The target is a bacterial ABM domain-containing protein: MLIRVVRMKFRPEAVPAFLENFEANKNSIRNFPGCQHLELWQDHDSENIFMTYSHWESEEALNQYRDSELFKSVWSFTRALFSEKPQALSSKKMQEVGK

The starting binder is a nanobody, numbered sequentially along its chain: EVQLVESGGGLVQPGGSLRLSCAASGRGFYTLNLAWYRQAPGKGRELVAGITHRGTTFYADSVKGRFTISRDNAKNTLYLQMNSLRPEDTAVYYCVAYPNLLGGQSGGGFENPIYWGQGTLVTVSS

Modelled complex:
Amino acid sequence: MLIRVVRMKFRPEAVPAFLENFEANKNSIRNFPGCQHLELWQDHDSENIFMTYSHWESEEALNQYRDSELFKSVWSFTRALFSEKPQALSSKKMQEVGK
Amino acid sequence: EVQLVESGGGLVQPGGSLRLSCAASGRGFYTLNLAWYRQAPGKGRELVAGITHRGTTFYADSVKGRFTISRDNAKNTLYLQMNSLRPEDTAVYYCVAYPNLLGGQSGGGFENPIYWGQGTLVTVSS
Repeated sequence: MLIRVVRMKFRPEAVPAFLENFEANKNSIRNFPGCQHLELWQDHDSENIFMTYSHWESEEALNQYRDSELFKSVWSFTRALFSEKPQALSSKKMQEVGK
Repeated sequence: EVQLVESGGGLVQPGGSLRLSCAASGRGFYTLNLAWYRQAPGKGRELVAGITHRGTTFYADSVKGRFTISRDNAKNTLYLQMNSLRPEDTAVYYCVAYPNLLGGQSGGGFENPIYWGQGTLVTVSS
């Protein structure tokens, strides 16, 4: 399982457009083959900073998504809304600590 | 596929107004997110204004309060009303369409998911 985090900072005035675009596409992304989880996070202090947190069954599954028409269409519009270059990383869970 | 044709550019005095139009042909205009970009001589392209398929608008700070983006889905047309024009608004203005999957697209992707018009020149000068 691959964990993908993408941090995005938007033009403040474009936040409603971003949220609308995410709402329109979130179910398509979540149901893309190999996607196992999807969350959208807003930064605690900055209303124009958001993160997507997603789980993919493999790096190949993520790459298939990133090469897809779905990703290209969603991302092409989303990029226009940024105020700075996004940051993305892929990780694997090393440990999970119970109570 | 989407084809975009801009019109309405021209020479105008500072403080004047122009209305740009972008006629769209091809697939499902009502599903497109749309924008206007501009490019001044010797500069890169910059976003001017955008409008989502649901009608949500956003503007660059430099044009906020002076420019209004709108769309008419019945006429497949995007508009930019430009008021209180300044010499720094001089540029080639481009209509831009961002296709999405709401219109039901089958098969592999188009080579570029962003479509651009040919541009229309706006000159603001005394």

Every structure here is a prediction, and every binding outcome is inferred from those structures without any measurement.

R54H/T56V, made in CDR2 of the starting nanobody, is predicted to be severely damaging. The binder's Arg54 lies against target Glu20 and hydrogen bonds to it through the backbone, while Thr56 adds its own hydrogen bond to Glu20 and rests on target Pro16 and Ala17. The variant cannot be placed reliably on the target. Valine has threonine's shape without its hydroxyl, so a lost hydrogen bond is a plausible cause, though R54H may contribute. The starting design remains the template, the best design so far and the one on which the next variant is built.

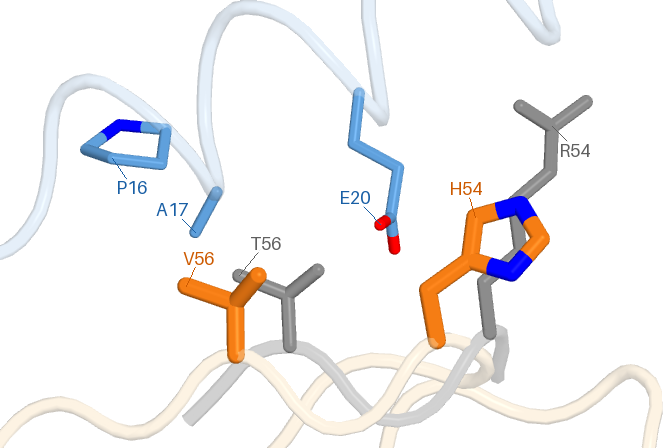
R54H and T56V beside target Pro16, Ala17 and Glu20, with old side chains in gray, new ones in orange and target residues in blue. The close-ups each come from a single predicted structure, whose polar contacts are dashed; the text counts only contacts that most of the models share.

N33F/G108R is also predicted to do severe damage. In the template, Asn33 of CDR1 sits against target Phe77, and Gly108 of CDR3 only grazes target Glu69. No dependable complex emerges for the variant. A phenyl ring may be too large for the space beside Phe77, or arginine may restrict a loop that relies on glycine's flexibility.

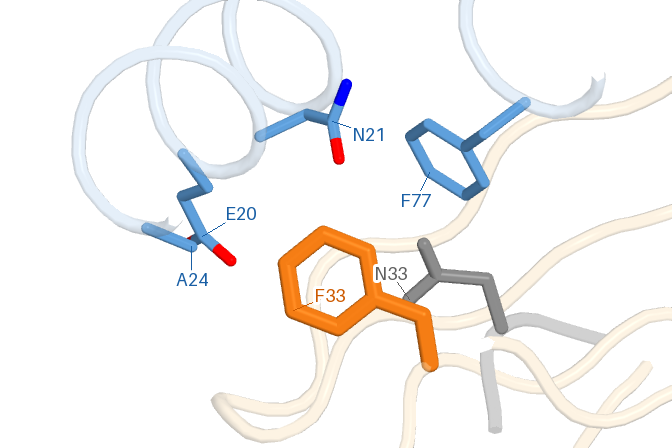
N33F with target Glu20, Asn21, Ala24 and Phe77.

For N33I/T56W/F58L, the prediction is heavily damaging. All three binder positions touch the target in the template: Asn33 meets Phe77, Thr56 bonds to Glu20, and Phe58 lies across Glu13, Ala14, Ala17, Phe77 and Leu81. The variant has no trustworthy binding geometry. It trades small polar groups for greasier ones and removes the ring at position 58, and these effects cannot be separated.

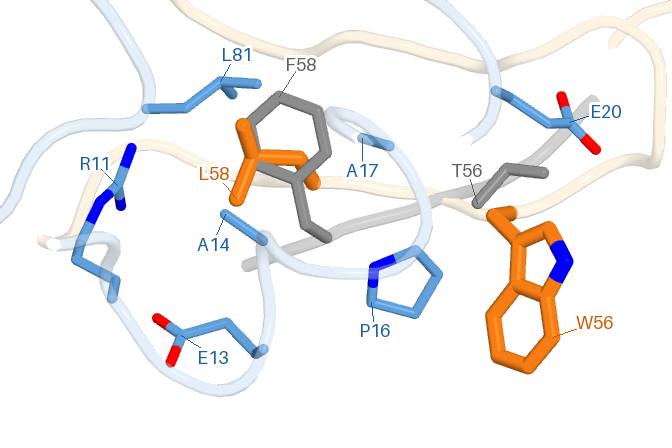
F58L and T56W among target Arg11, Glu13, Ala14, Pro16, Ala17, Glu20 and Leu81.

F58I alone is predicted to be severely damaging. The binder's Phe58 bridges two helical stretches of the target, with Glu13, Ala14 and Ala17 on one side and Phe77 and Leu81 on the other. With isoleucine there, the nanobody no longer finds a convincing position. Hydrophobicity is apparently not enough, since a shorter, branched side chain probably cannot cover the patch as a flat ring does.

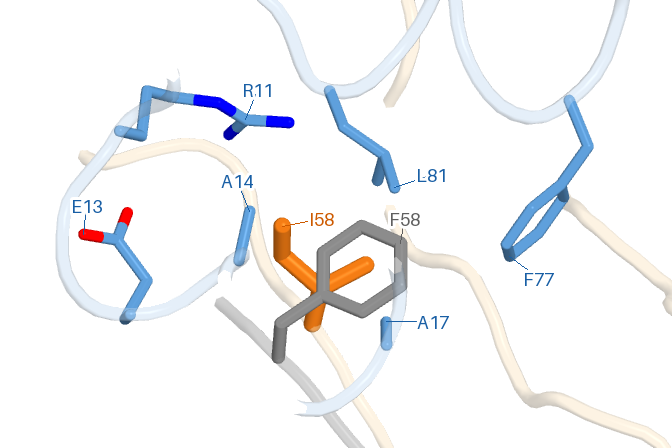
F58I surrounded by target Arg11, Glu13, Ala14, Ala17, Phe77 and Leu81.

T57L, at the neighbouring CDR2 position, is predicted to be damaging. Threonine and leucine both make only marginal contact with target Glu13, so the contacts do not explain the result. Threonine may help hold the strand that presents the binder's Thr56 and Phe58.

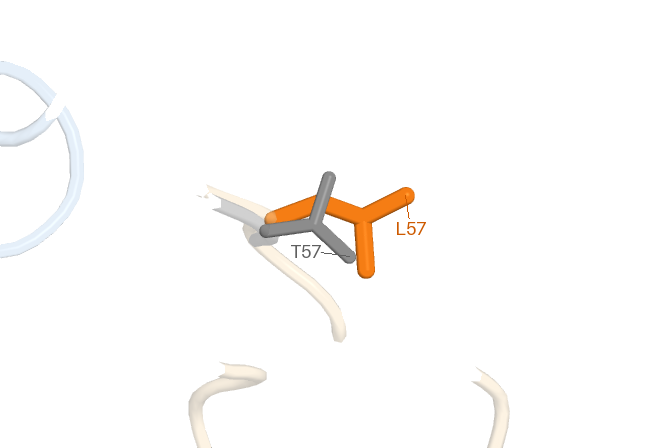
T57L, with no target residue near enough to be drawn.

P113F in CDR3 is predicted to be advantageous. Proline touches target Lys72, whereas phenylalanine lies along Glu69, Lys72 and Ser73 and makes a backbone hydrogen bond to Ser76. Nearby, the binder's Gly108 gains a backbone hydrogen bond to Lys72 and its Phe110 settles against target Phe71 and Lys72, although Thr56 loses touch with target Ala17. Replacing proline frees the backbone and here adds a broad side chain, and either could help the loop fit this helix. The variant becomes the template.

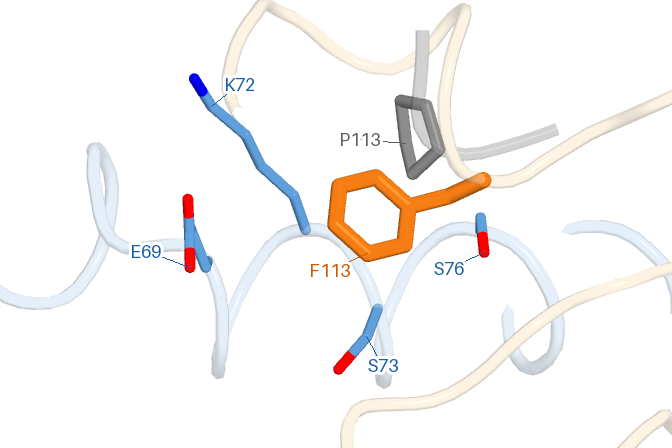
P113F alongside target Glu69, Lys72, Ser73 and Ser76.

Y30S/Q105T/G107S is predicted to be advantageous as well. Binder position 30 has no lasting target contact before or after, Thr105 gives up the glutamine's contact with target Glu69, and position 107 still only brushes that glutamate. Elsewhere, the binder's Leu102 reaches target Ala24 and Thr56 regains Ala17, while the contacts just acquired by Gly108 and Phe110 disappear. CDR3 seems to resettle, but the contacts give no clear reason for the gain and single out no substitution. All three pass into the template.

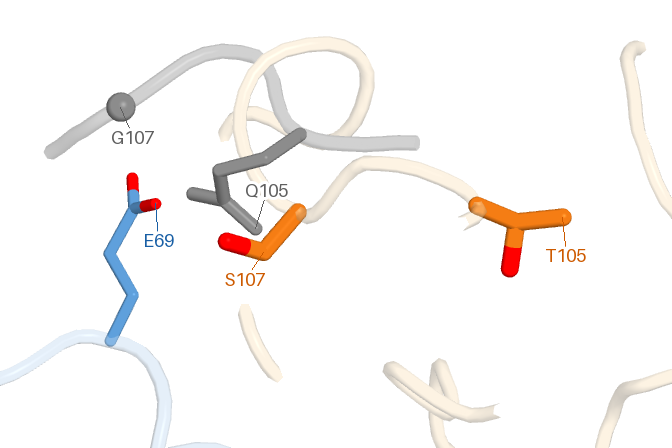
G107S and Q105T near target Glu69, with the old binder laid onto the new pose.

With R54K/Y98V/L101N, severe damage is predicted. The template's Arg54 rests on target Glu20, its Tyr98 covers target Ser76, Phe77 and Ala80, and its Leu101 lies against target Glu69, Leu70 and Ser73. The variant's placement is too uncertain to read new contacts from. Shrinking the tyrosine and making the leucine polar probably strips away much of the CDR3 packing, though the share of each substitution is unknown.

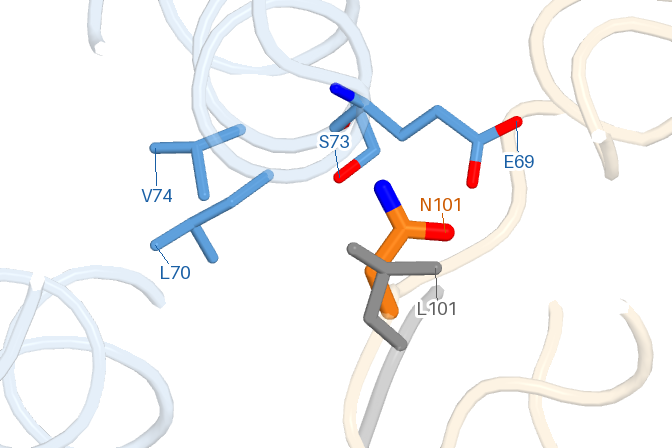
L101N with target Glu69, Leu70, Ser73 and Val74, the variant superimposed on the earlier design's pose.

T56K/T57F is predicted to be strongly damaging. The binder's Thr56 fits against target Pro16 and Ala17 while bonding to Glu20, and Thr57 hardly reaches target Glu13. The variant yields no reliable complex. Although lysine complements the charge of Glu20, it may be too long for a site that suits threonine. Replacing Thr57 was unfavorable by itself in T57L, so both substitutions may matter.

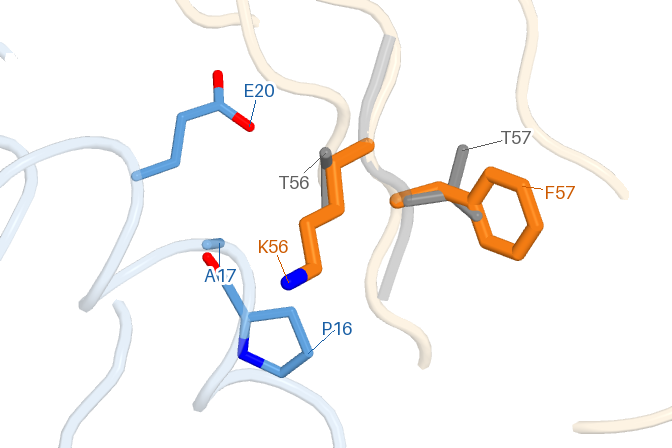
T56K and T57F near target Pro16, Ala17 and Glu20, the variant laid onto the earlier design's pose.

S107Q/F113Q is predicted to be tolerated, ranking about level with the template. Neither glutamine keeps a steady hold on the target, so the contacts of the binder's Phe113 with Glu69, Lys72, Ser73 and Ser76 are gone, and Thr56 also slips off target Ala17. However, the binder's Asn112 now hydrogen bonds to the side chain and backbone of target Glu69 and leans on Lys72. This may compensate, suggesting that the loop can engage the helix in more than one way. The template is unchanged.

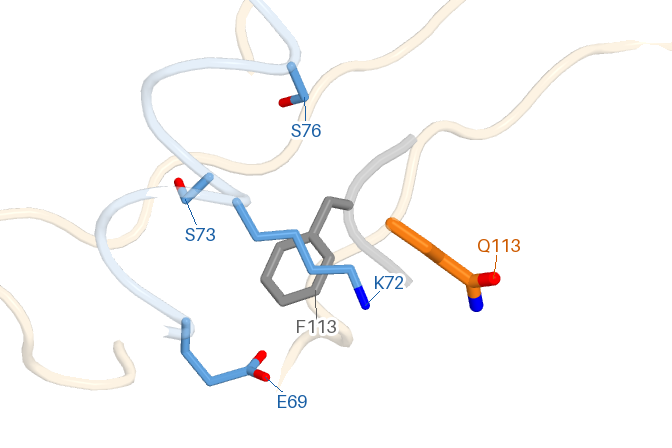
F113Q alongside target Glu69, Lys72, Ser73 and Ser76.

The prediction for F58R is severely damaging. The binder's Phe58 occupies a largely nonpolar patch that includes target Ala14, Ala17, Phe77 and Leu81, and the arginine variant has no credible bound arrangement. Arginine could in principle pair with target Glu13 at the rim, but its charge is poorly suited to the rest. Together with F58I, this points to a need for a broad, uncharged ring.

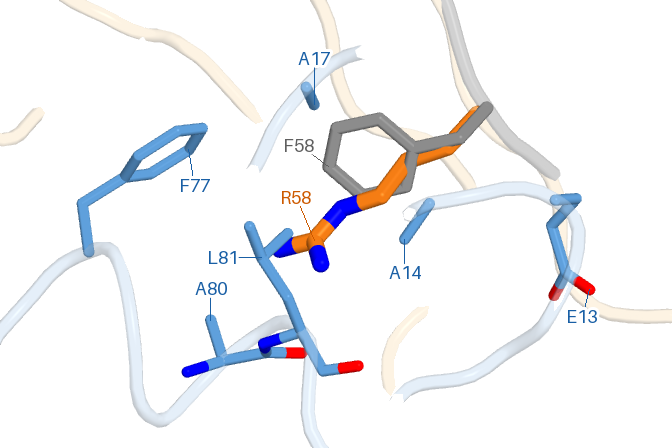
F58R among target Glu13, Ala14, Ala17, Phe77, Ala80 and Leu81, the variant superimposed on the earlier design's pose.

T52N/T56V is expected to be highly damaging. Both binder threonines hydrogen bond to target Glu20, and Thr52 also nestles against target Ala17 and Phe77. How the variant would sit on the target is unresolved. Valine cannot donate a side-chain hydrogen bond, and asparagine would offer one with a different reach, so the likely cost is a disrupted grip on Glu20.

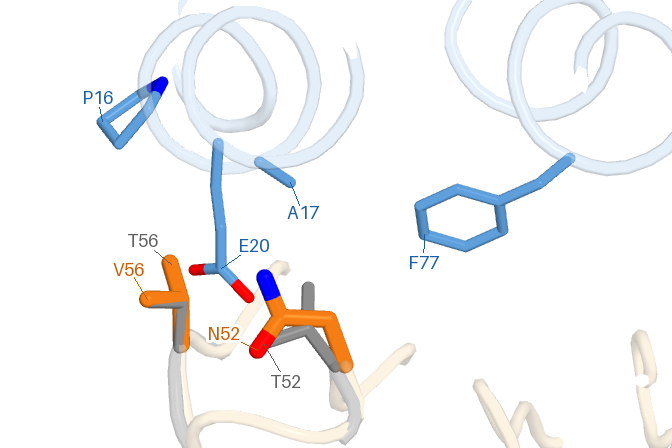
T52N and T56V with target Pro16, Ala17, Glu20 and Phe77, the variant laid onto the earlier design's pose.

H53Y/Y59N, also in CDR2, is predicted to be advantageous. The binder's His53 scarcely meets target Glu20, whereas Tyr53 packs against it, and neighbouring Arg54 recovers its backbone hydrogen bond to the same residue. Position 59 stays at the fringe of target Glu13, and the binder's Thr56 and Leu102 lose their contacts with Ala17 and Ala24, respectively. The larger ring may help enclose Glu20, although a contribution from Y59N cannot be excluded. Both substitutions join the template.

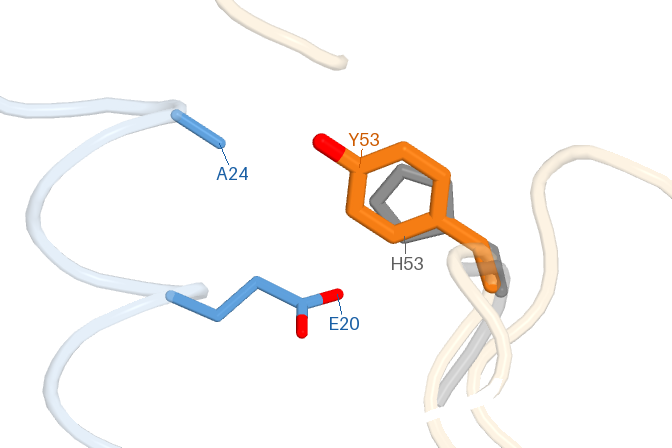
H53Y beside target Glu20 and Ala24.

N33I/S107Y is predicted to be severely damaging. The binder's Ile33 touches target Phe77 as asparagine did, but Tyr107 loses the backbone hydrogen bond that Ser107 makes to target Glu69 in the current template. The binder's Phe113 also comes away from Glu69 and Ser73 and loses its bond to Ser76, while Thr56 regains target Ala17. CDR3 appears to loosen, which could stem from the bulky tyrosine or indirectly from the change at position 33.

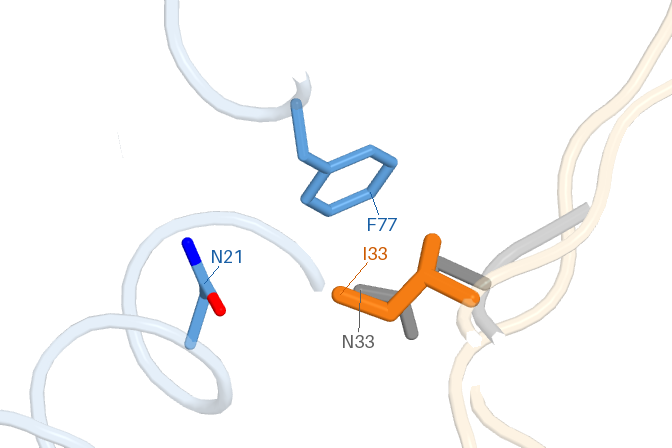
N33I next to target Asn21 and Phe77.

For N33M/N59H, the predicted damage is again large. The binder's Met33 keeps target Phe77 and reaches Asn21, and His59 remains barely in contact with target Glu13. In CDR3, Pro99 gains a backbone hydrogen bond to target Ser73, but Phe113 loses its packing on Ser73 and its bond to Ser76. Added contacts therefore need not mean a better design. A larger, nonpolar residue at position 33 may shift CDR3, though no variant tests that position alone.

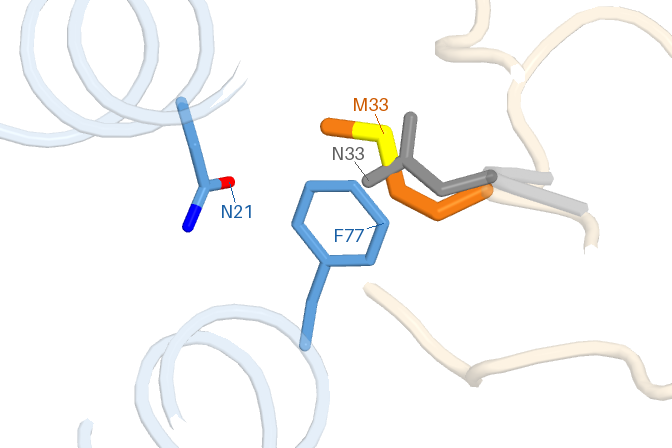
N33M next to target Asn21 and Phe77.

Y98I in CDR3 is predicted to be severely damaging. The binder's Tyr98 spreads over target Ser76, Phe77 and Ala80, and with isoleucine no well-defined complex is obtained. A short, branched side chain probably cannot span this helical surface as the aromatic ring does, which also fits the earlier variant containing Y98V.

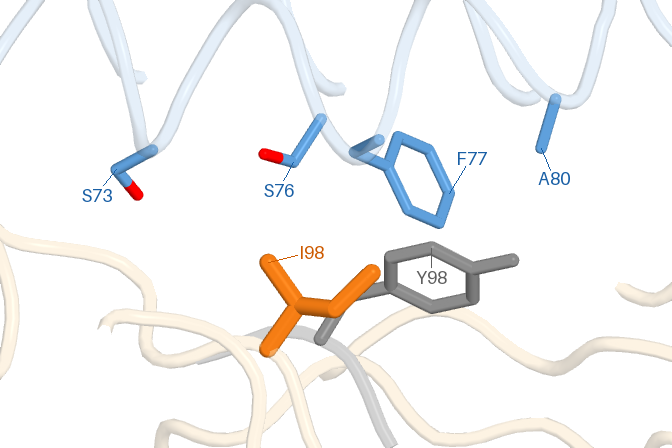
Y98I with target Ser73, Ser76, Phe77 and Ala80.

The best design overall carries Y30S/H53Y/Y59N/Q105T/G107S/P113F and is predicted to be far better than the starting nanobody: EVQLVESGGGLVQPGGSLRLSCAASGRGFSTLNLAWYRQAPGKGRELVAGITYRGTTFNADSVKGRFTISRDNAKNTLYLQMNSLRPEDTAVYYCVAYPNLLGGTSSGGFENFIYWGQGTLVTVSS

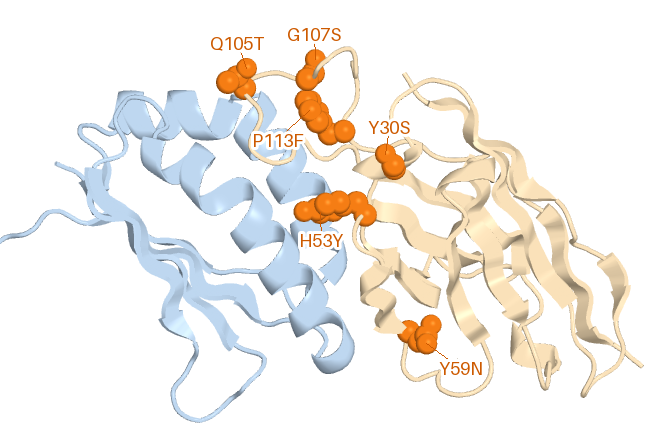
The whole final complex, with the target in pale blue, the binder in pale orange and side chains that differ from the start as orange spheres.

The predictions favor a binder that covers the helical surface around target Phe77 with two aromatic side chains. Phe58 reaches from there to target Ala14, Ala17 and Leu81, and Tyr98 to target Ser76 and Ala80. These are the best supported requirements, because single substitutions at either position are predicted to be severely damaging.

Around target Glu20, the predictions favor small hydroxyl side chains at binder positions 52 and 56, supported by the backbone of Arg54 and the ring of Tyr53. Beside target Phe77 they favor the small, polar Asn33. These preferences are less certain, since they come from combined substitutions. Along target Glu69 to Ser76, the binder's Phe113 is preferred to proline and Ser107 supplies a backbone hydrogen bond, but this part of CDR3 has more latitude and accepts glutamine at both positions together.

The changes to avoid, by these predictions, are branched aliphatic residues at binder positions 58 and 98, arginine at 58, larger hydrophobic residues at 33, and loss of the threonines that bond to target Glu20. The binder's Thr57 is also best kept, even though it has little direct contact with the target.